Student: The target is a type II toxin-antitoxin system mRNA interferase toxin of the RelE/StbE family, from Planctomycetia: MAKLPNSFRSRNRTTKDFRDLFARLPRRIQELTRSACVLFDADPDHPSLRHHKLDDLKKASHLPDSFSVSITMQYRAIYFVDNNGINVWYWIGTHADCDTFTGKK

The starting nanobody, numbered sequentially like the target, is: QVQLVESGGGLVQAGGSLRLSCTASGRTSSIDIMAWFRQAPGKEREFLATVLWDSGSAYYMDSVKGRFTISRDKGKNTVYLQMDSLKPEDTAVYYCTAWEGWPTGEGYWGQGTQVTVSS

Every structure and binding effect here is computed rather than measured.

What does L52M+W99R do to the nanobody?

Tutor: It is predicted to bind better and becomes the parent. In CDR2, M52 keeps leucine's contacts with the target's helical E31 and R34 and also reaches S35. In CDR3, W99 lies against target F8, V38, D41 and A42. R99 gives up A42 but stays against F8 and V38 and forms a salt bridge with D41. The binder's S55 and Y59 also gain hydrogen bonds to E31. Arginine plausibly suits a patch that is partly nonpolar and partly acidic, though the two substitutions' effects cannot be separated.

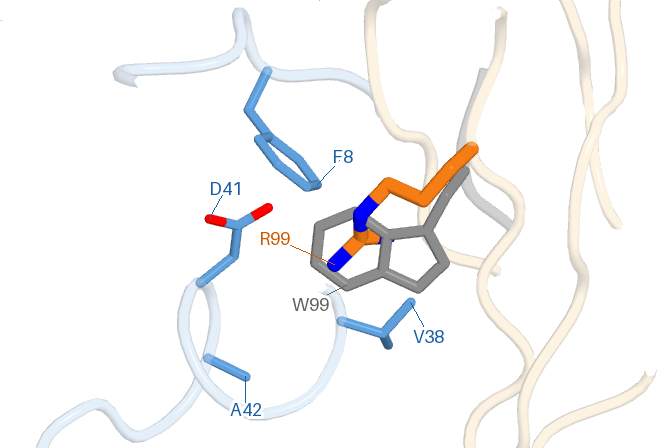
W99R near target F8, V38, D41 and A42, with the old side chain gray, the new one orange and target residues blue. These views use one predicted model apiece and draw its polar contacts as dashes; only those that persist from model to model count as bonds in the text.

Student: What about D32Y+R99E on that parent?

Tutor: This ranks far lower, with no reliable placement on the target. The parent's D32, in CDR1, holds target R34 through a salt bridge and a backbone hydrogen bond. Tyrosine removes that charge, while glutamate at 99 would face the target's acidic D41. Either could be damaging.

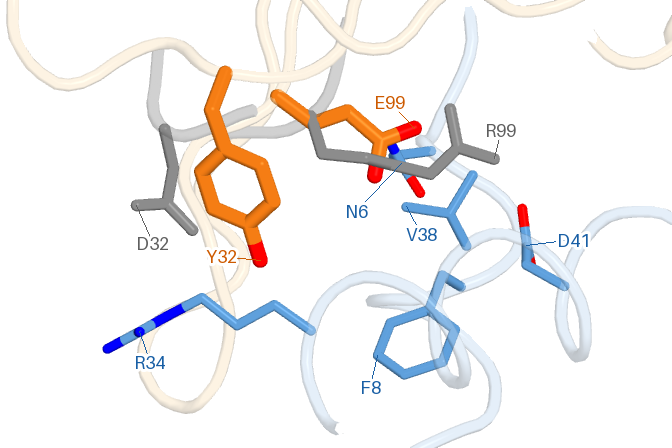
R99E and D32Y, with target N6, F8, R34, V38 and D41.

Student: How does S57V+T97S fare?

Tutor: Predicted binding is greatly reduced, and the complex is uncertain. S57 in CDR2 hydrogen-bonds to target E31, which a valine side chain cannot do. T97 in CDR3 only grazes target V38, so the lost bond is the more obvious suspect, but the substitution at 97 may matter too.

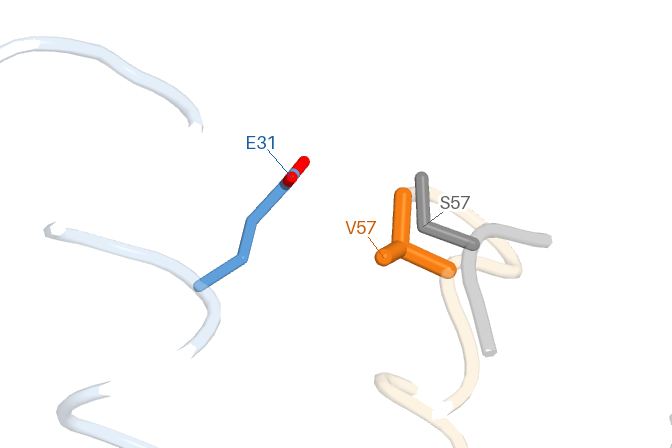
S57V beside target E31.

Student: And E106L, in CDR3?

Tutor: It is expected to be a much weaker binder, with no trustworthy binding position. The parent's E106 rests against R9 in a target loop. Leucine removes a negative charge near that arginine, but this modest contact does not really explain so large a drop.

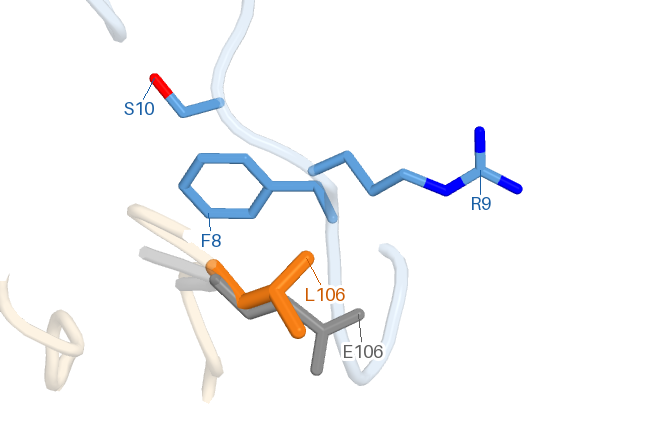
E106L, overlaid on the parent's pose, with target F8, R9 and S10.

Student: What happens with M52G+Y59F?

Tutor: The pair comes out behind in the prediction. M52 covers target E31, R34 and S35, whereas glycine makes no lasting contact. F59 still lies against target L32 and picks up S35, but without the hydroxyl it loses the hydrogen bond to E31. The binder's E106 also leaves target R9. A looser CDR2 grip on the helix probably contributes, in unknown shares.

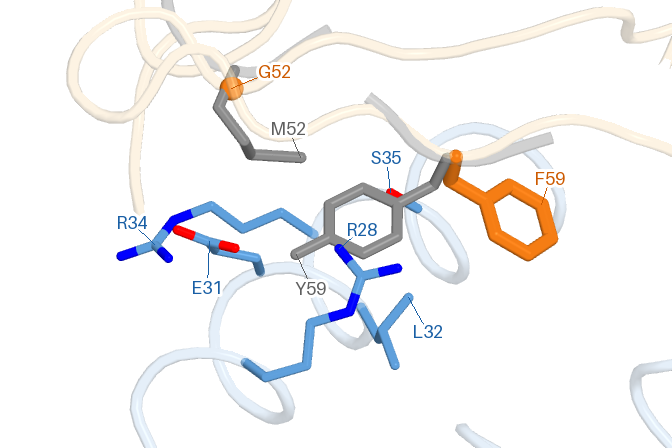
Y59F and M52G, with target R28, E31, L32, R34 and S35.

Student: What does R99K do?

Tutor: It ranks far below the parent. Lysine keeps the salt bridge to target D41 but loses arginine's contacts with F8 and V38. Elsewhere, the binder's I33 parts from target R34, its T50 from V38, and its S55 no longer bonds to E31. Positive charge alone is apparently insufficient, and arginine's broad, flat end may fit this surface better.

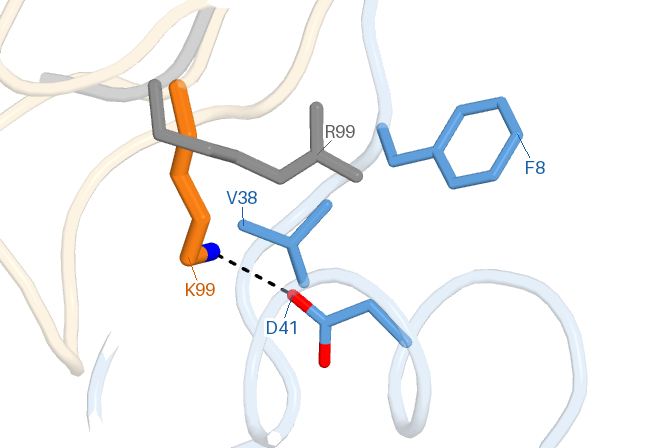
R99K with target F8, V38 and D41.

Student: How about I33W, in CDR1?

Tutor: This is predicted to bind much worse, and no dependable complex emerges. I33 nestles against the target's R34 and V38, which sit a helical turn apart. Tryptophan is hydrophobic too, but may be too bulky for that space.

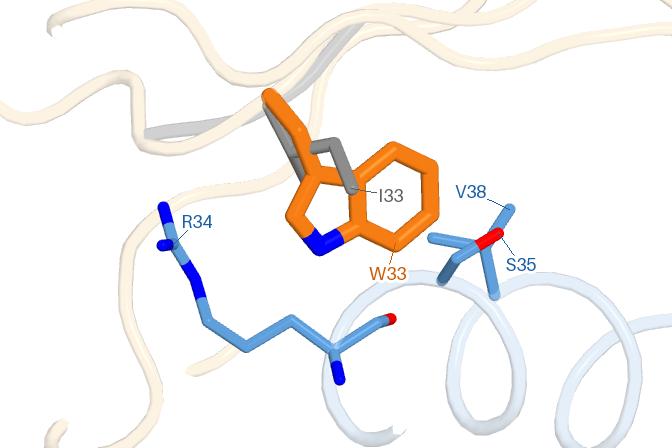
I33W, overlaid on the parent's pose, with target R34, S35 and V38.

Student: And W102K?

Tutor: It comes out far behind, without a credible placement. In the parent, this CDR3 tryptophan sits among target F18, F22, T33, R34 and C37, a largely nonpolar group of helical residues. Lysine would replace a broad ring with a thin chain and bring a positive charge near R34, both likely a poor match.

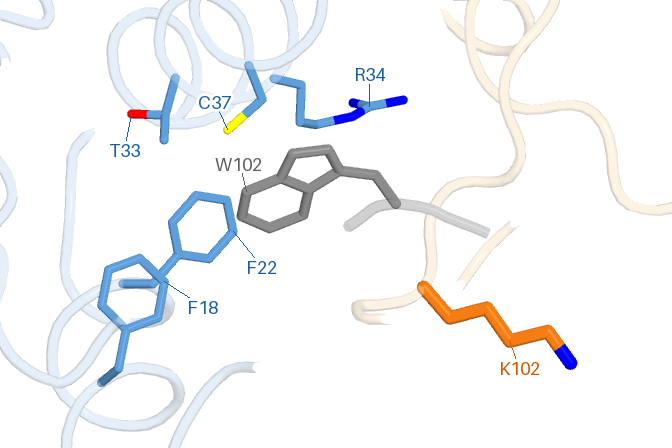
W102K, overlaid on the parent's pose, with target F18, F22, T33, R34 and C37.

Student: What is predicted for I33S+W102V?

Tutor: A much weaker binder, whose position on the target is unresolved. Serine offers little to replace isoleucine's contact with target R34 and V38. Valine is nonpolar but probably too small to span the tryptophan's site around target F18 and F22. Both shrink the available contact surface, so neither can be singled out.

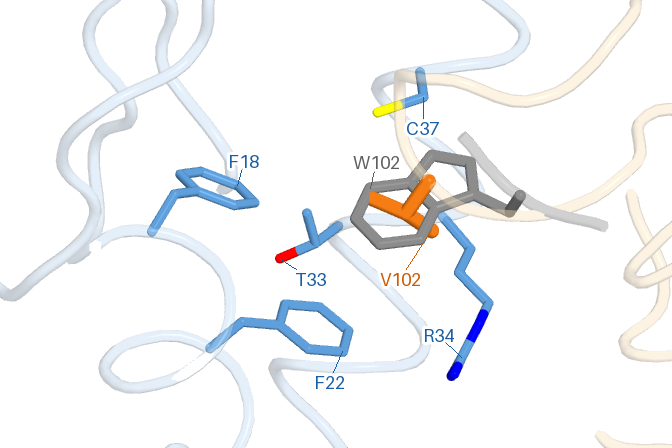
W102V with target F18, F22, T33, R34 and C37.

Student: What does D32Y do by itself?

Tutor: Predicted binding is sharply reduced, again with no reliable complex. This substitution is therefore enough for a large drop without R99E. The likely cause is the loss of aspartate's salt bridge to target R34, perhaps compounded by the bulk of the ring.

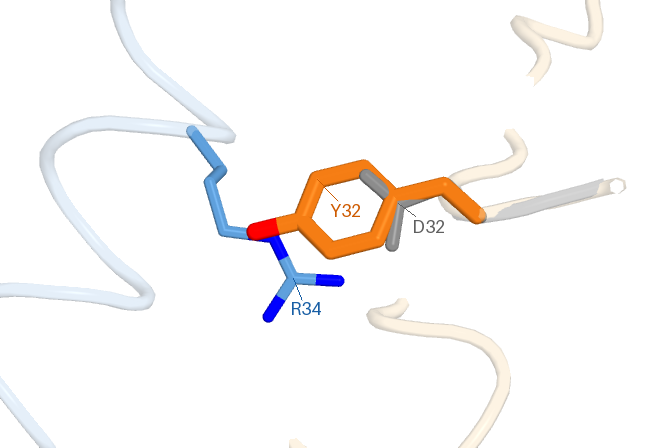
D32Y, overlaid on the parent's pose, with target R34.

Student: How does T50H+Y59R compare?

Tutor: It ranks much lower. In CDR2, H50 keeps threonine's hydrogen bond to target S35 and its contacts with S35 and V38. R59 bonds to S35 too, but abandons tyrosine's hold on E31 and L32. The binder also loses the bond from S57 to target E31, and the contacts of W102 with F22 and E106 with R9. The weakened hold on E31 may matter, although histidine's extra size could also disturb the fit.

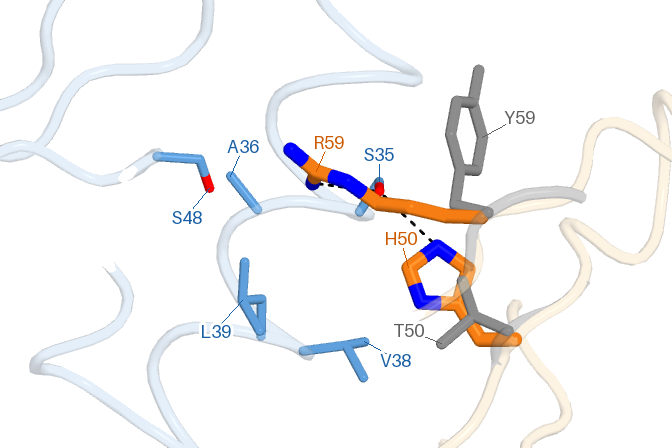
Y59R and T50H, with the parent overlaid on the variant's pose, near target S35, A36, V38, L39 and S48.

Student: What about R99D?

Tutor: It is predicted to bind worse. D99 still touches target V38 but loses F8, and the salt bridge gives way to a like charge close to D41. The binder's F37 and T50 lose V38, while its W102 trades target F22 for N12 and W89. Repulsion plausibly contributes, yet lysine fares worse still, so charge cannot be the whole explanation.

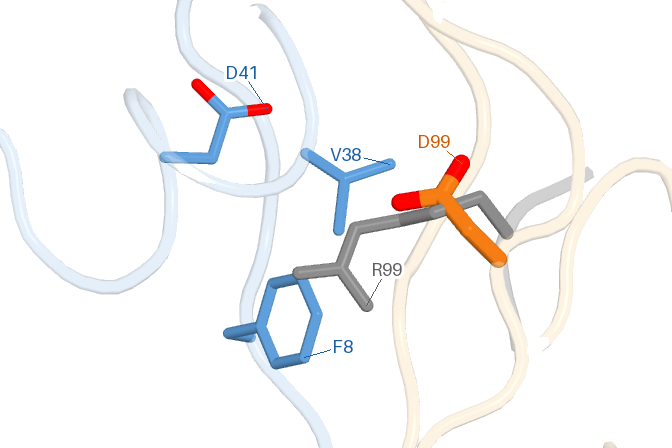
R99D with target F8, V38 and D41.

Student: And R99I+Y108G?

Tutor: Together they come out behind the parent. Isoleucine keeps target V38 but loses F8 and the salt bridge to D41. In CDR3, Y108 leans on target S7, whereas glycine only brushes N6, S7 and F8. New contacts from the binder's Y59 to target S35, and from its M61 to L39 and H46, apparently do not compensate.

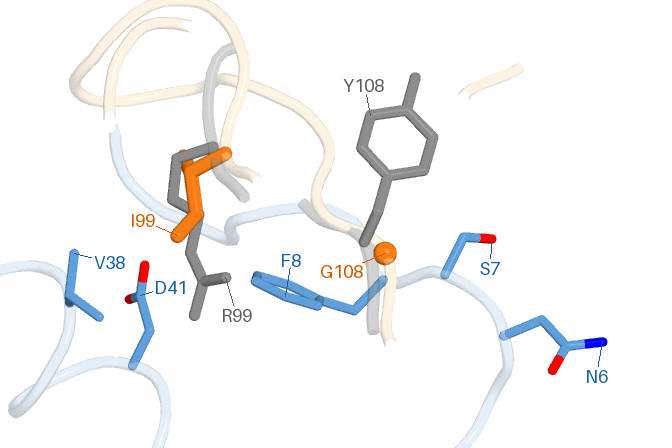
R99I and Y108G, with target N6, S7, F8, V38 and D41.

Student: What does S55Y+T104S give?

Tutor: A design expected to be a far weaker binder, with no convincing placement. S55 in CDR2 hydrogen-bonds to target E31, and tyrosine would carry its hydroxyl much farther out. T104 in CDR3 touches R13 on a target strand, and serine has a methyl group less to offer. The cause could lie at either site.

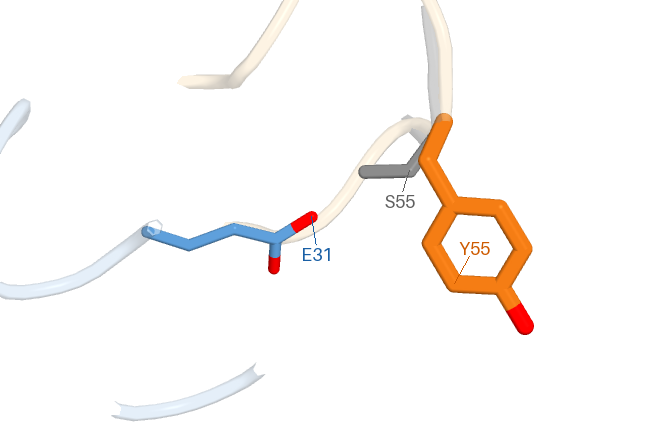
S55Y, overlaid on the parent's pose, with target E31.

Student: What happens with G105D, in CDR3?

Tutor: Predicted binding is essentially unchanged, so the parent stays. G105 hardly reaches target S10. D105 lies against it, makes a backbone-to-backbone hydrogen bond with it and adds a salt bridge to target R13. However, the binder's P103 loses its own backbone bond to S10. That exchange, and the cost of taking water away from charged groups, may cancel the gain.

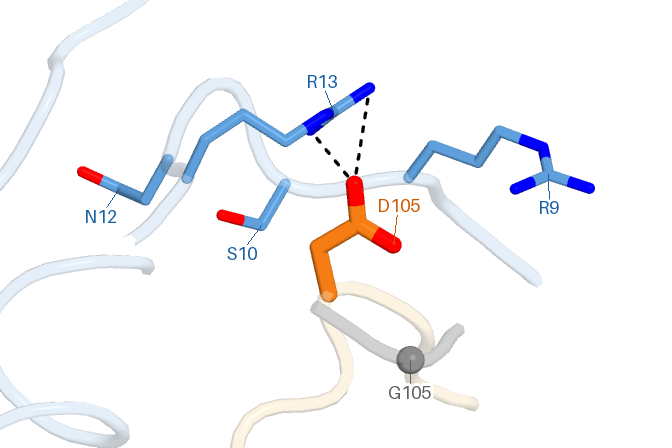
G105D with target R9, S10, N12 and R13.

Student: How does D32Y+S57N fare?

Tutor: It ranks far lower, and the complex cannot be placed with confidence. The parent's D32 pairs with target R34, and its S57 bonds to target E31. Since D32Y alone causes a similar drop, this trial says little about asparagine at 57.

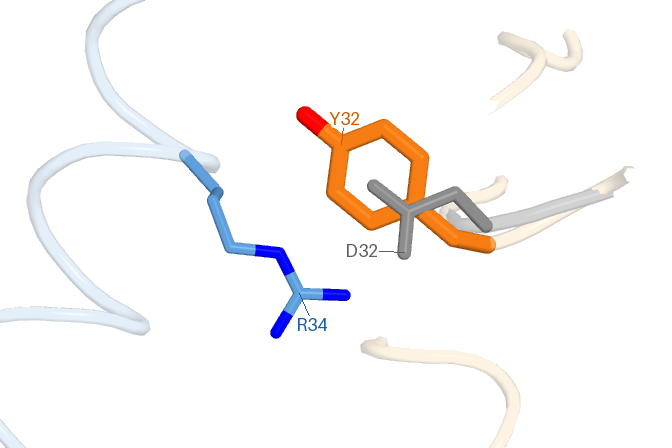
D32Y, overlaid on the parent's pose, beside target R34.

Student: And S57N alone?

Tutor: It comes out ahead in the prediction and becomes the new parent. Asparagine keeps serine's hydrogen bond to target E31 and also rests against that residue. Its longer polar side chain seems to fit the glutamate more closely. The binder's E106 loses its contact with target R9, suggesting that this contact is dispensable.

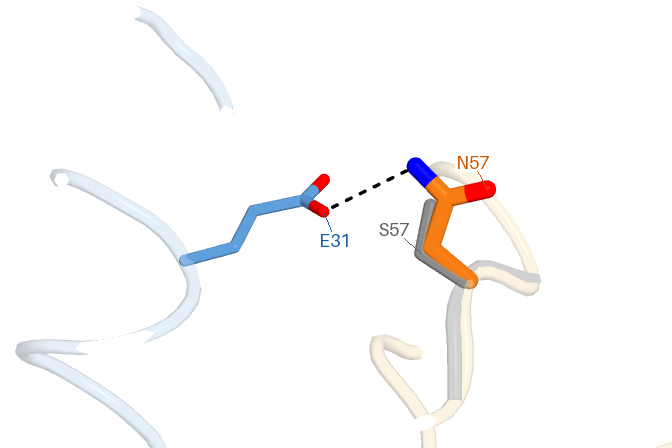
S57N beside target E31.

Student: What does R99S do to this parent?

Tutor: Predicted binding is reduced. Serine scarcely reaches target V38 and loses both F8 and the salt bridge to D41. The binder's D32 also loses its backbone bond to target R34, F37 trades V38 for L39, and W102 trades F22 for N12, while Y95 gains L4. Serine seems too short to link the target's loop and helix as arginine does.

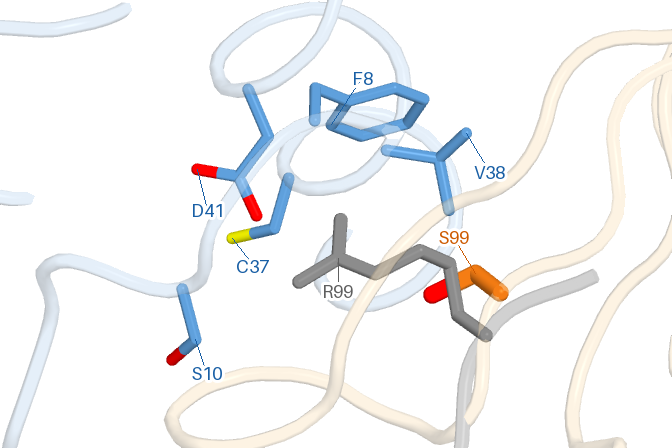
R99S with target F8, S10, C37, V38 and D41.

Student: Which design is best overall?

Tutor: The one carrying L52M+S57N+W99R. It is predicted to bind far better than the start, with a confidently modelled interface.

Its sequence is: QVQLVESGGGLVQAGGSLRLSCTASGRTSSIDIMAWFRQAPGKEREFLATVMWDSGNAYYMDSVKGRFTISRDKGKNTVYLQMDSLKPEDTAVYYCTAREGWPTGEGYWGQGTQVTVSS

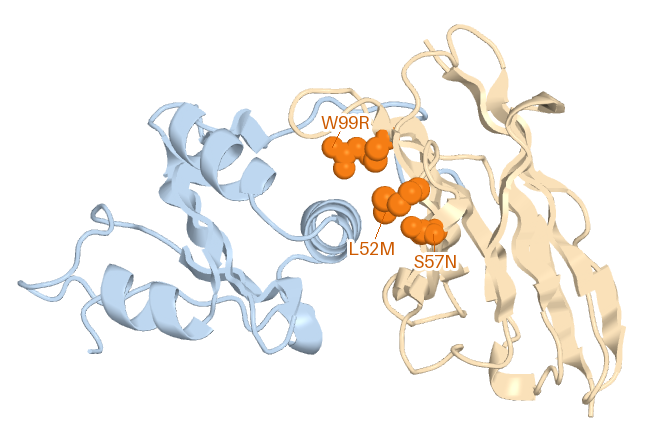
The whole final complex, with the target pale blue, the binder pale orange and side chains that differ from the start as orange spheres.

Student: So what does this target want from a binder?

Tutor: The predictions favor a close fit along the target helix that bears E31, R34, V38 and D41. E31 is best served by hydrogen-bond donors, here the binder's S55, N57 and Y59. R34 pairs with the acidic D32 and D54, though only D32 is tested. The binder's I33, T50 and M52 cover the helix with moderately sized side chains, and its framework F37 and F47 meet target V38, A42 and L39.

In CDR3, the predictions favor arginine at 99, which combines a salt bridge to target D41 with contact to F8 and V38, and a large aromatic at 102 against target F18 and F22. The backbones of the binder's P103, G107 and W109 bond to the target loop at S10, F8 and N6.

They disfavor tyrosine at 32, tryptophan at 33, lysine at 102, leucine at 106, and lysine, aspartate or serine at 99. Stripping hydrogen-bond donors from around target E31 also looks risky, though that evidence comes only from paired substitutions. An added salt bridge, as at 105, need not improve predicted binding, so the modelled preference is for charge and shape that match together.